Nanobody substitutions at an interface with Endonuclease III

The target is Endonuclease III: MFADELISCLREMYPGGYSHTCRDPFYMLVSTVLSQRTRDEVTIPATKRLFAVYDTPRKMAEADAEDIQALIRDVGFYRVKARRIVEISRIILQDYGGVVPNSMEELLRLPGVGRKTANCVLGYAYEQDVIAVDTHVHRISNRLGLVKTSGPDETEKELEKVVPKDAWKDVNGLMVLFGQSICRPTSPRCEECRLKAICPRIL

The starting nanobody, numbered sequentially along its chain: QLQLVESGGGLVQAGGSLRLSCTASGSEPPDGWFRQGPGKEREFVANIDEEYGSIYYVDSVKGRFTISRDNAKNTLYLQMNSLKSEDTAVYYCAAFEREGPTGTYHWGKGTRVTVSS

Predicted complex (target, then binder):
């Protein structure tokens, strides 16, 4: 009940730009790895540059890590990330027939791939019913009283209990937009917040 | 139907300058330049991200090349100064056609730049 009202309000606040479909699981996987501890303003253009040259697991697996570094030098931790995506690509090519795995267990075996990255691939690329929990989702879910948790993995589990399944695909995108504009990590704009009437403000 | 038309290539002495232009005839603005030298693979040169406006150059052209865009004319420019013989290549304009959060690059037919010493 409360989660329904919250999701409906967020959808009205952000009528577009929160829903993502991605037909290329490899693009989503690499993009999400690059996004770790790096802003979207850097990650998104860098991923476009990278995929203009290396757009398949085979091409990426065969690449010299230094050539990848040259395309992503503005990305945080780019040396480690370049080695990681080459290694991930080799595993995908050798162990999964060039197809990104579509299960949590297999994705978690890839180097540098945690639950958030795996859920982004499963949800956005494979359209599975999952909730990708980043810092925005974790913070906002606790501030709104949807959950009472200490970490993203616990938040994922608790959100699955309270959010209607047909809305799971929208949680991450809506809360990222909301967290960037209104419910910010510091100095949240609670007076401008359309949820203030129902928000317990658990800051 | 997206079509990209490059112009401005030619023969130039080392140390000289050229300005390349690329006009797109579709809804997607051009945002990048690539090049292919004799006997080499196509390589990235520069881009100006259409969404975020961020500019990125490959190290070998930094400080010598300047990318810019005129949105009203749907035209991308590459000002190439202090040209070297190593810059000899066919230069391709690129536009990123979106397909959700991803997409593919589309290429022009290219314009030839020859730098003589």
């Amino acid at each position: 009940m409360f989660a329904d009202e919250l999701i409906s309000c967020l959808r009205e606040m952000y009528p577009g730009g929160y829903s993502h479909t991605c037909r290329d699981p490899f693009y989503m996987l690499v993009s999400t790895v690059l996004s770790q501890r790096t802003r979207d303003e850097v990650t998104i253009p860098a991923t476009k540059r990278l995929f203009a040259v290396y757009d398949t697991p085979r091409k990426m697996a065969e690449a010299d890590a230094e050539d990848i570094q040259a395309l992503i030098r503005d990305v945080g931790f780019y040396r480690v990330k370049a080695r990681r995506i080459v290694e991930i690509s080799r595993i995908i090519l050798q162990d999964y027939g060039g197809v990104v795995p579509n299960s949590m267990e297999e994705l978690l075996r890839l180097p540098g791939v945690g639950r958030k990255t795996a859920n982004c691939v499963l949800g956005y690329a494979y359209e599975q019913d999952v909730i990708a929990v980043d810092t925005h989702v974790h913070r906002i879910s606790n501030r709104l009283g949807l959950v009472k948790t200490s970490g993203p993995d616990e938040t994922e589990k608790e959100l699955e209990k309270v959010v209607p399944k047909d809305a799971w695909k929208d949680v991450n995108g809506l809360m990222v937009l909301f967290g960037q504009s209104i419910c910010r990590p510091t100095s949240p704009r609670c007076e401008e917040c359309r949820l203030k009437a129902i928000c317990p403000r658990i800051l | 139907q997206l079509q990209l038309v490059e112009s401005g290539g030619g023969l130039v002495q080392a140390g000289g300058s050229l300005r390349l232009s690329c006009t797109a005839s579709g809804s997607e603005p051009p945002d990048g330049w690539f090049r292919q030298g004799p006997g080499k693979e196509r390589e990235f040169v520069a881009n100006i991200d259409e969404e975020y406006g961020s500019i990125y150059y490959v190290d070998s052209v930094k400080g010598r090349f300047t990318i810019s865009r005129d949105n009203a004319k749907n035209t991308l420019y590459l000002q190439m100064n202090s040209l070297k013989s190593e810059d000899t290549a066919v230069y391709y304009c690129a536009a990123f056609e979106r397909e959700g959060p991803t997409g593919t690059y589309h290429w022009g037919k290219g314009t030839r730049v020859t730098v003589s010493s």

All structures and effects on binding described here are computed, not measured.

Round 1. What happens when the binder receives Y52D and S54T together? Prediction: The modelled interface deteriorates, and the starting design remains the reference. Binder Y52 lies against target E41, I44 and P45, while binder S54 only grazes E41 and P45. The variant cannot be placed reliably. Trading an aromatic ring for a negative charge beside a glutamate is a plausible cause, although the two substitutions are not tested separately here.

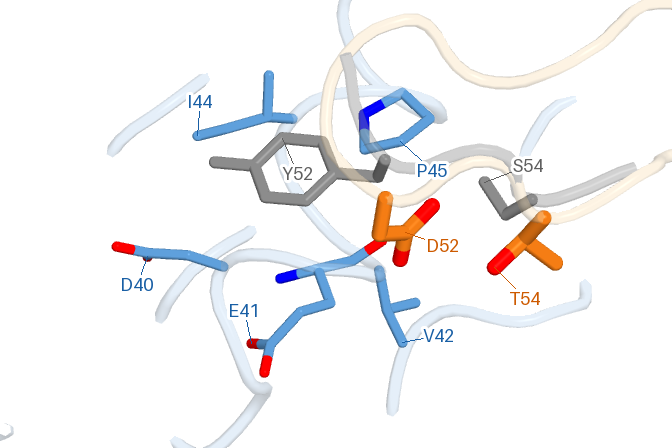
Y52D and S54T laid onto the earlier pose near target E41, I44 and P45, with old side chains in gray, new ones in orange and target residues in blue. Each close-up shows one of several predicted models, with close polar atoms joined by dashes; the text follows the consensus of the predictions, so the two can differ.

Round 2. How does the binder fare with G103L? Prediction: The modelled interface improves, and this variant becomes the reference. Binder G103 has no consistent partner, whereas leucine reaches C22 in a target loop. Nearby, binder P101 gives up target C22 and gains a backbone-to-backbone hydrogen bond with target R23, while binder T102 loses contact with target C22 and Y27. The added nonpolar surface and new hydrogen bond appear to outweigh those losses.

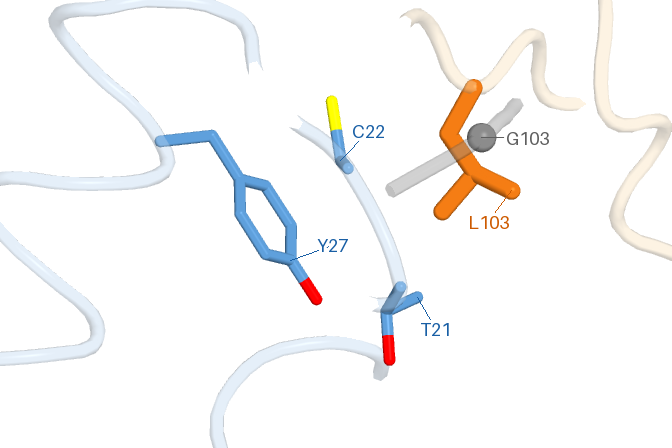
G103L with target T21, C22 and Y27.

Round 3. What is the effect of pairing R98G with Y105V? Prediction: The pair makes the modelled interface deteriorate, so neither substitution is kept. In the reference, binder R98 has no stable target contact and binder Y105 rests on target A52. No dependable pose emerges for the variant. Valine may be too short to replace the ring, and glycine may loosen the binder loop, but their shares of the loss are unknown.

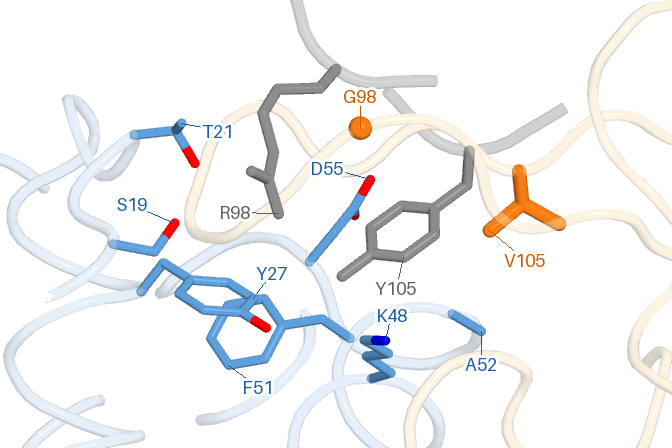
R98G and Y105V with target residues including T21, K48, F51 and A52.

Round 4. What follows from Y56E? Prediction: The modelled interface deteriorates sharply, and the reference stands. Binder Y56 contacts target R49, L71 and D74 and hydrogen-bonds to the backbone of target A70 and R73. With glutamate, the binder's placement becomes uncertain. The substitution probably removes a ring that supplies both packing and a well-positioned hydroxyl, while bringing a negative charge near target D74.

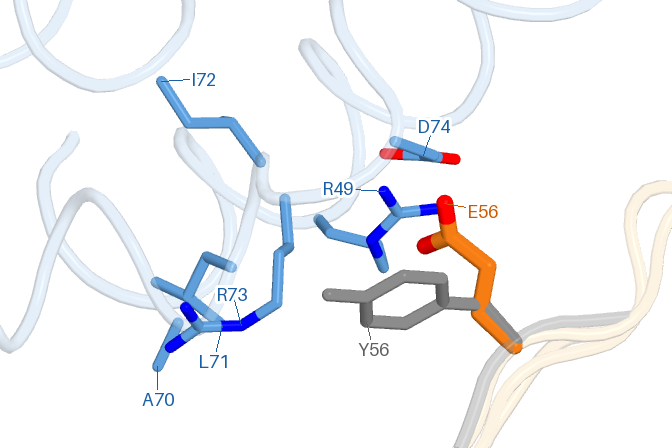
Y56E laid onto the earlier pose beside target R49 and A70 through D74.

Round 5. What does reversing a charge with R98D do? Prediction: There is a large deterioration in the modelled interface, and R98 stays. The arginine has no persistent target contact to lose, and the aspartate variant has no reliable pose, so the contacts do not explain this result. An effect on the binder loop's shape or electrostatics is possible.

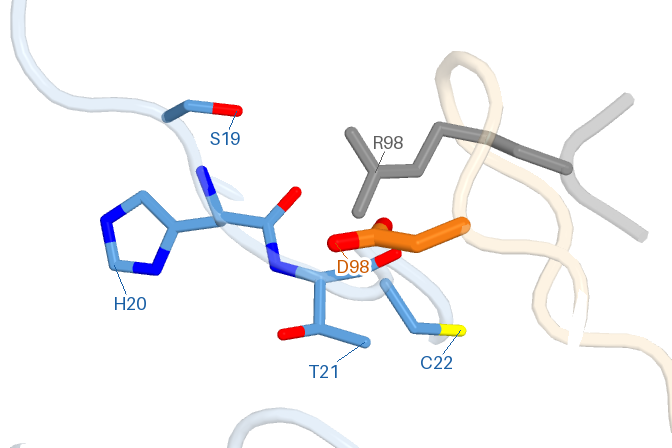
R98D laid onto the earlier pose beside target S19, H20, T21 and C22.

Round 6. How do R98I and Y105F perform together? Prediction: They improve the modelled interface, and both enter the reference. Unlike the arginine, binder I98 settles against target T21 and C22. Binder F105 keeps the tyrosine's contact with target A52 and adds target F51, although the backbone hydrogen bond between binder P101 and target R23 disappears. Broader nonpolar packing is the likely benefit, but neither substitution can be credited alone.

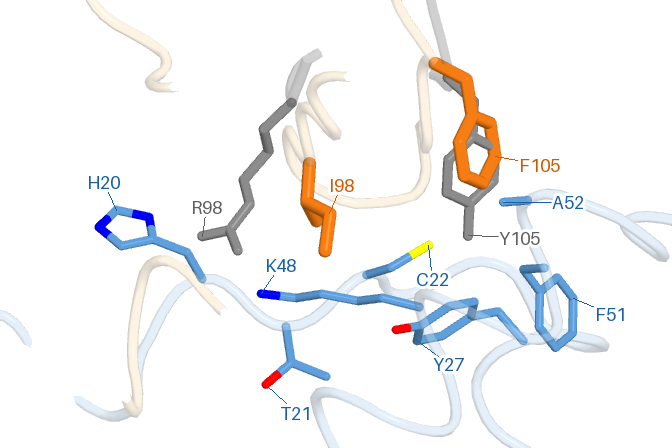
R98I and Y105F with target residues including T21, C22, F51 and A52.

Round 7. What if the binder takes N47Y and Y56K? Prediction: The modelled interface deteriorates greatly, and both are discarded. Binder N47 sits against target R49, which binder Y56 also touches alongside its other packing and its hydrogen bonds to the target backbone. The variant's contacts cannot be assigned with confidence. Losing Y56 could account for the outcome, as in round 4, though a bulky tyrosine at position 47 may contribute.

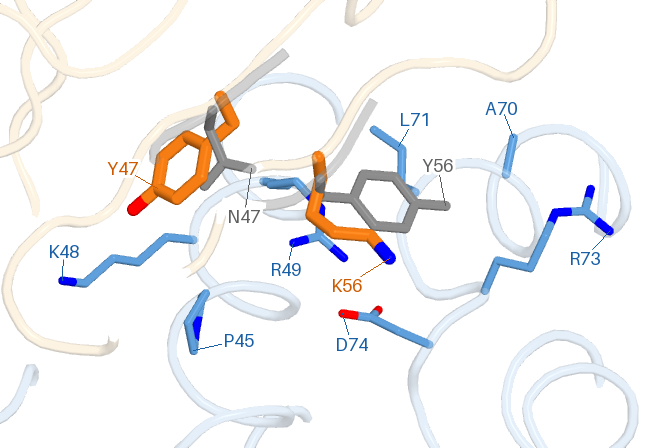
N47Y and Y56K with target residues including P45, R49, L71 and D74.

Round 8. What does N47V do by itself? Prediction: It causes a steep deterioration of the modelled interface, so the reference keeps N47. The asparagine lies next to target R49, while the valine variant yields no trustworthy pose. This position may need a compact polar side chain, either to suit its charged neighbour or to preserve the binder's local shape. Neither valine nor tyrosine offers that combination.

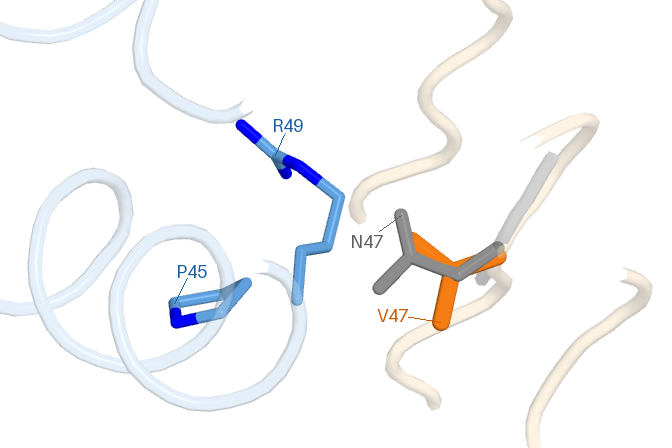
N47V with target P45 and R49.

Round 9. How does the design respond to Y52S? Prediction: Its modelled interface deteriorates, and the substitution is dropped. Where binder Y52 covers target E41, I44 and P45, serine merely brushes E41. Binder S54 also loses a hydrogen bond to the backbone of target E41, while binder F96 gains contact with target Y27. Serine retains a hydroxyl but apparently lacks the reach and surface to cover this part of the helix.

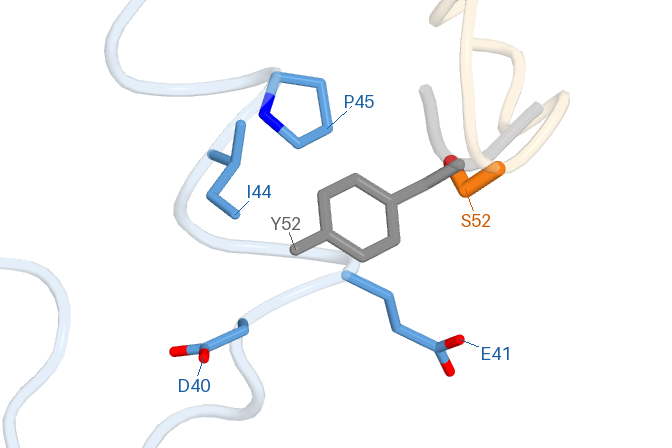
Y52S with target D40, E41, I44 and P45.

Round 10. What comes of P101G? Prediction: The modelled interface improves, and G101 is carried forward. Binder P101 only skims target C22, R23 and D24, whereas glycine forms a backbone-to-backbone hydrogen bond with R23. Elsewhere, binder I98 gains target H20, and binder N47 loses its contact with target R49. Glycine's conformational freedom probably helps the two backbones line up.

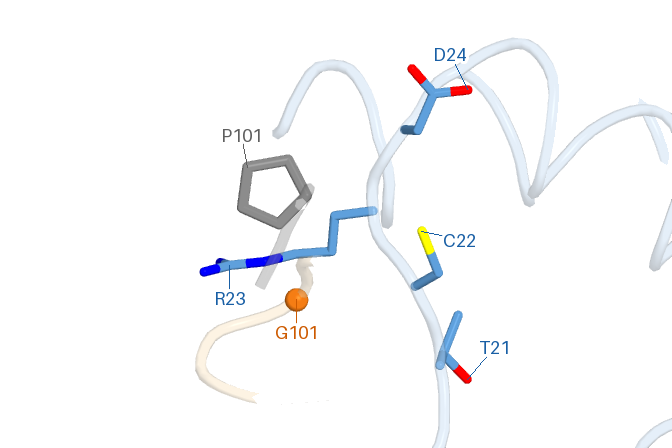
P101G with target T21, C22, R23 and D24.

Round 11. What happens with Y52D alone? Prediction: The modelled interface deteriorates severely, leaving the reference as it is. Binder Y52 now spans target D40, E41, I44 and P45, and the aspartate variant has no well-defined placement. The loss is larger than with serine, though against a different reference. That fits a double cost: the ring's packing is gone, and a negative charge would face two acidic target residues.

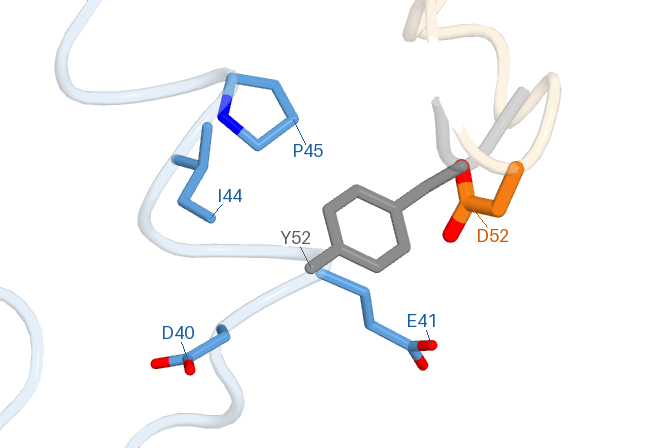
Y52D with target D40, E41, I44 and P45.

Round 12. How does I98T compare with the reference? Prediction: With threonine the modelled interface deteriorates, so I98 is retained. The isoleucine touches target H20 and C22, while threonine touches target T21 and C22. Binder F96 also loses contact with target A52. Both side chains branch near the backbone, but threonine is smaller and more polar, which may make it a poorer fit against this target loop.

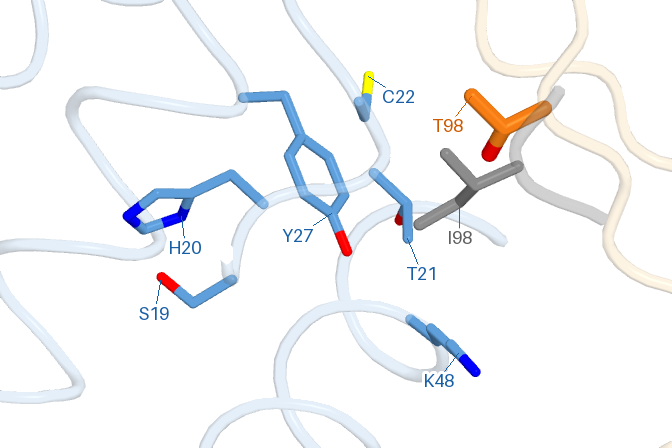
I98T with target residues including H20, T21 and C22.

Round 13. And what of I98Y at the same position? Prediction: The modelled interface deteriorates, and isoleucine again stays. Tyrosine preserves the contacts with target H20 and C22 and adds target T21, while binder N47 regains target R49. These gains do not explain the outcome. Taken with round 12, the result suggests that a medium-sized nonpolar side chain suits the site better than one that simply touches more residues.

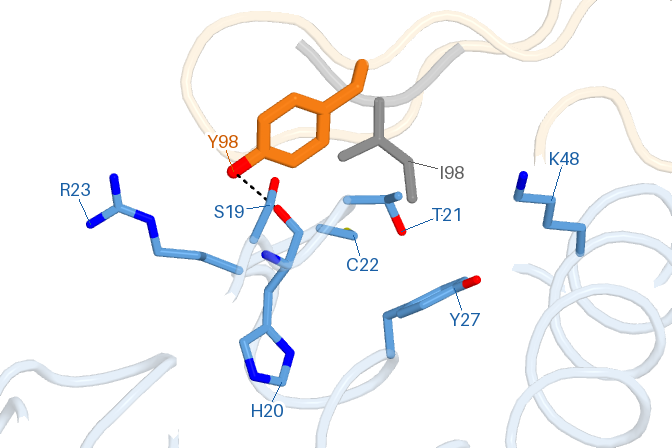
I98Y with target residues including H20, T21, C22 and Y27.

Round 14. What results from combining E28V with F96I? Prediction: The modelled interface improves, and the reference takes both. Binder position 28 makes no lasting target contact as either residue. Binder F96 lies against target K48 and A52, while I96 keeps only K48. The contacts offer no clear reason for the gain, which could come from either substitution or from both.

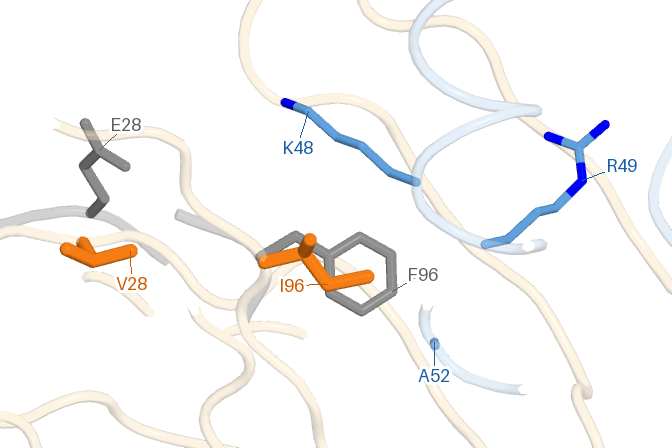
E28V and F96I, with target K48, R49 and A52 drawn.

Round 15. What do Y52L and L103V do together? Prediction: A large deterioration of the modelled interface follows, and neither is adopted. In the reference, binder Y52 hydrogen-bonds to target H20 and rests on target D40, E41 and I44, while binder L103 meets target Y27 and F51. The variant's pose is uncertain. A leucine side chain cannot make that hydrogen bond, and valine may fall short of the aromatic pair, so either change could be responsible.

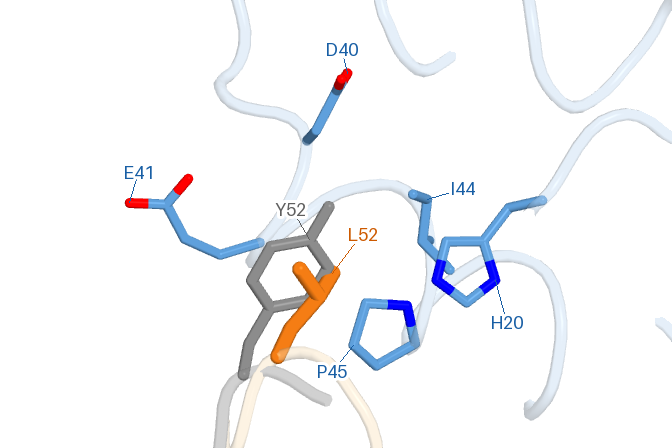
Y52L with target H20, D40, E41, I44 and P45.

Round 16. What is the outcome of G101S with T102S? Prediction: The modelled interface deteriorates, and the reference is unchanged. Binder G101 and T102 both hydrogen-bond to target R23, the glycine from backbone to backbone. In the variant, S101 simply leans on R23 and S102 makes only glancing contact with target C22. Binder N47 gains packing against target R49 and hydrogen bonds to R49 and the backbone of target P45, but these seemingly fail to offset the bonds lost at R23.

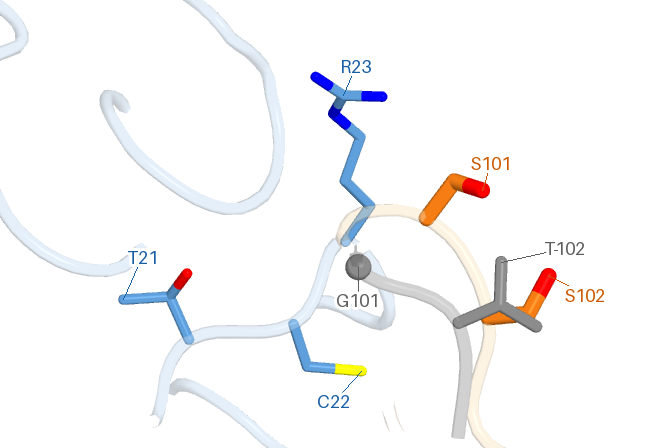
G101S and T102S with target T21, C22 and R23.

The best design overall is the reference from round 14, which carries E28V, F96I, R98I, P101G, G103L and Y105F. Its modelled interface is greatly improved over the start and is predicted with confidence.

Its sequence is: QLQLVESGGGLVQAGGSLRLSCTASGSVPPDGWFRQGPGKEREFVANIDEEYGSIYYVDSVKGRFTISRDNAKNTLYLQMNSLKSEDTAVYYCAAIEIEGGTLTFHWGKGTRVTVSS

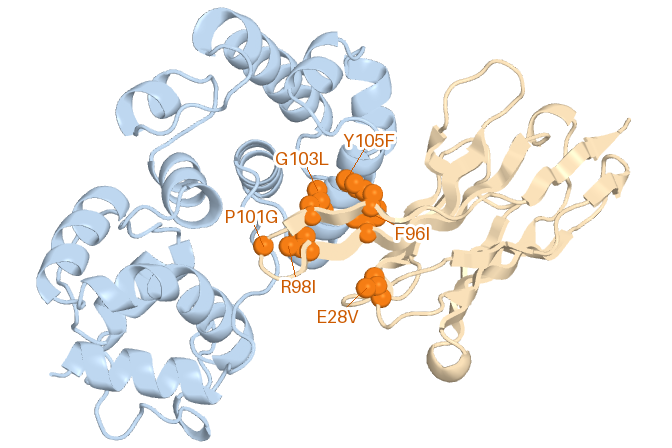
The whole final complex, with the target in pale blue, the binder in pale orange and side chains that differ from the start as orange spheres.

Against this target, the predictions favor two binder tyrosines as anchors. Y52 covers target D40, E41 and I44 and hydrogen-bonds to target H20. Y56 lies against target R49, L71, R73 and D74 and bonds to the backbone of target A70 and R73. Around them, binder F44 meets target R49 and L71, binder D59 forms a salt bridge with target R73, and binder F34 and W107 rest on target A52, though these supporting positions are untested.

Along the binder loop from 96 to 105, the predictions favor nonpolar side chains on either side of a hydrogen-bonding stretch. In the final model, I96 touches target K48, I98 touches target Y27, L103 meets target Y27 and F51, and F105 meets target F51 and A52. Single substitutions support I98 and L103, whereas I96 and F105 are supported only as members of pairs. Between them, binder G100, G101 and T102 hydrogen-bond to target R23, with glycine preferred at 101.

The predictions disfavor replacing either anchor tyrosine, particularly with an acidic residue near target D40, E41 or D74. They also disfavor aspartate, threonine or tyrosine at binder position 98, valine in place of the small polar N47, and paired serines at 101 and 102. Additional contacts alone do not ensure a better modelled interface, and the size and chemistry of each side chain appear to matter more.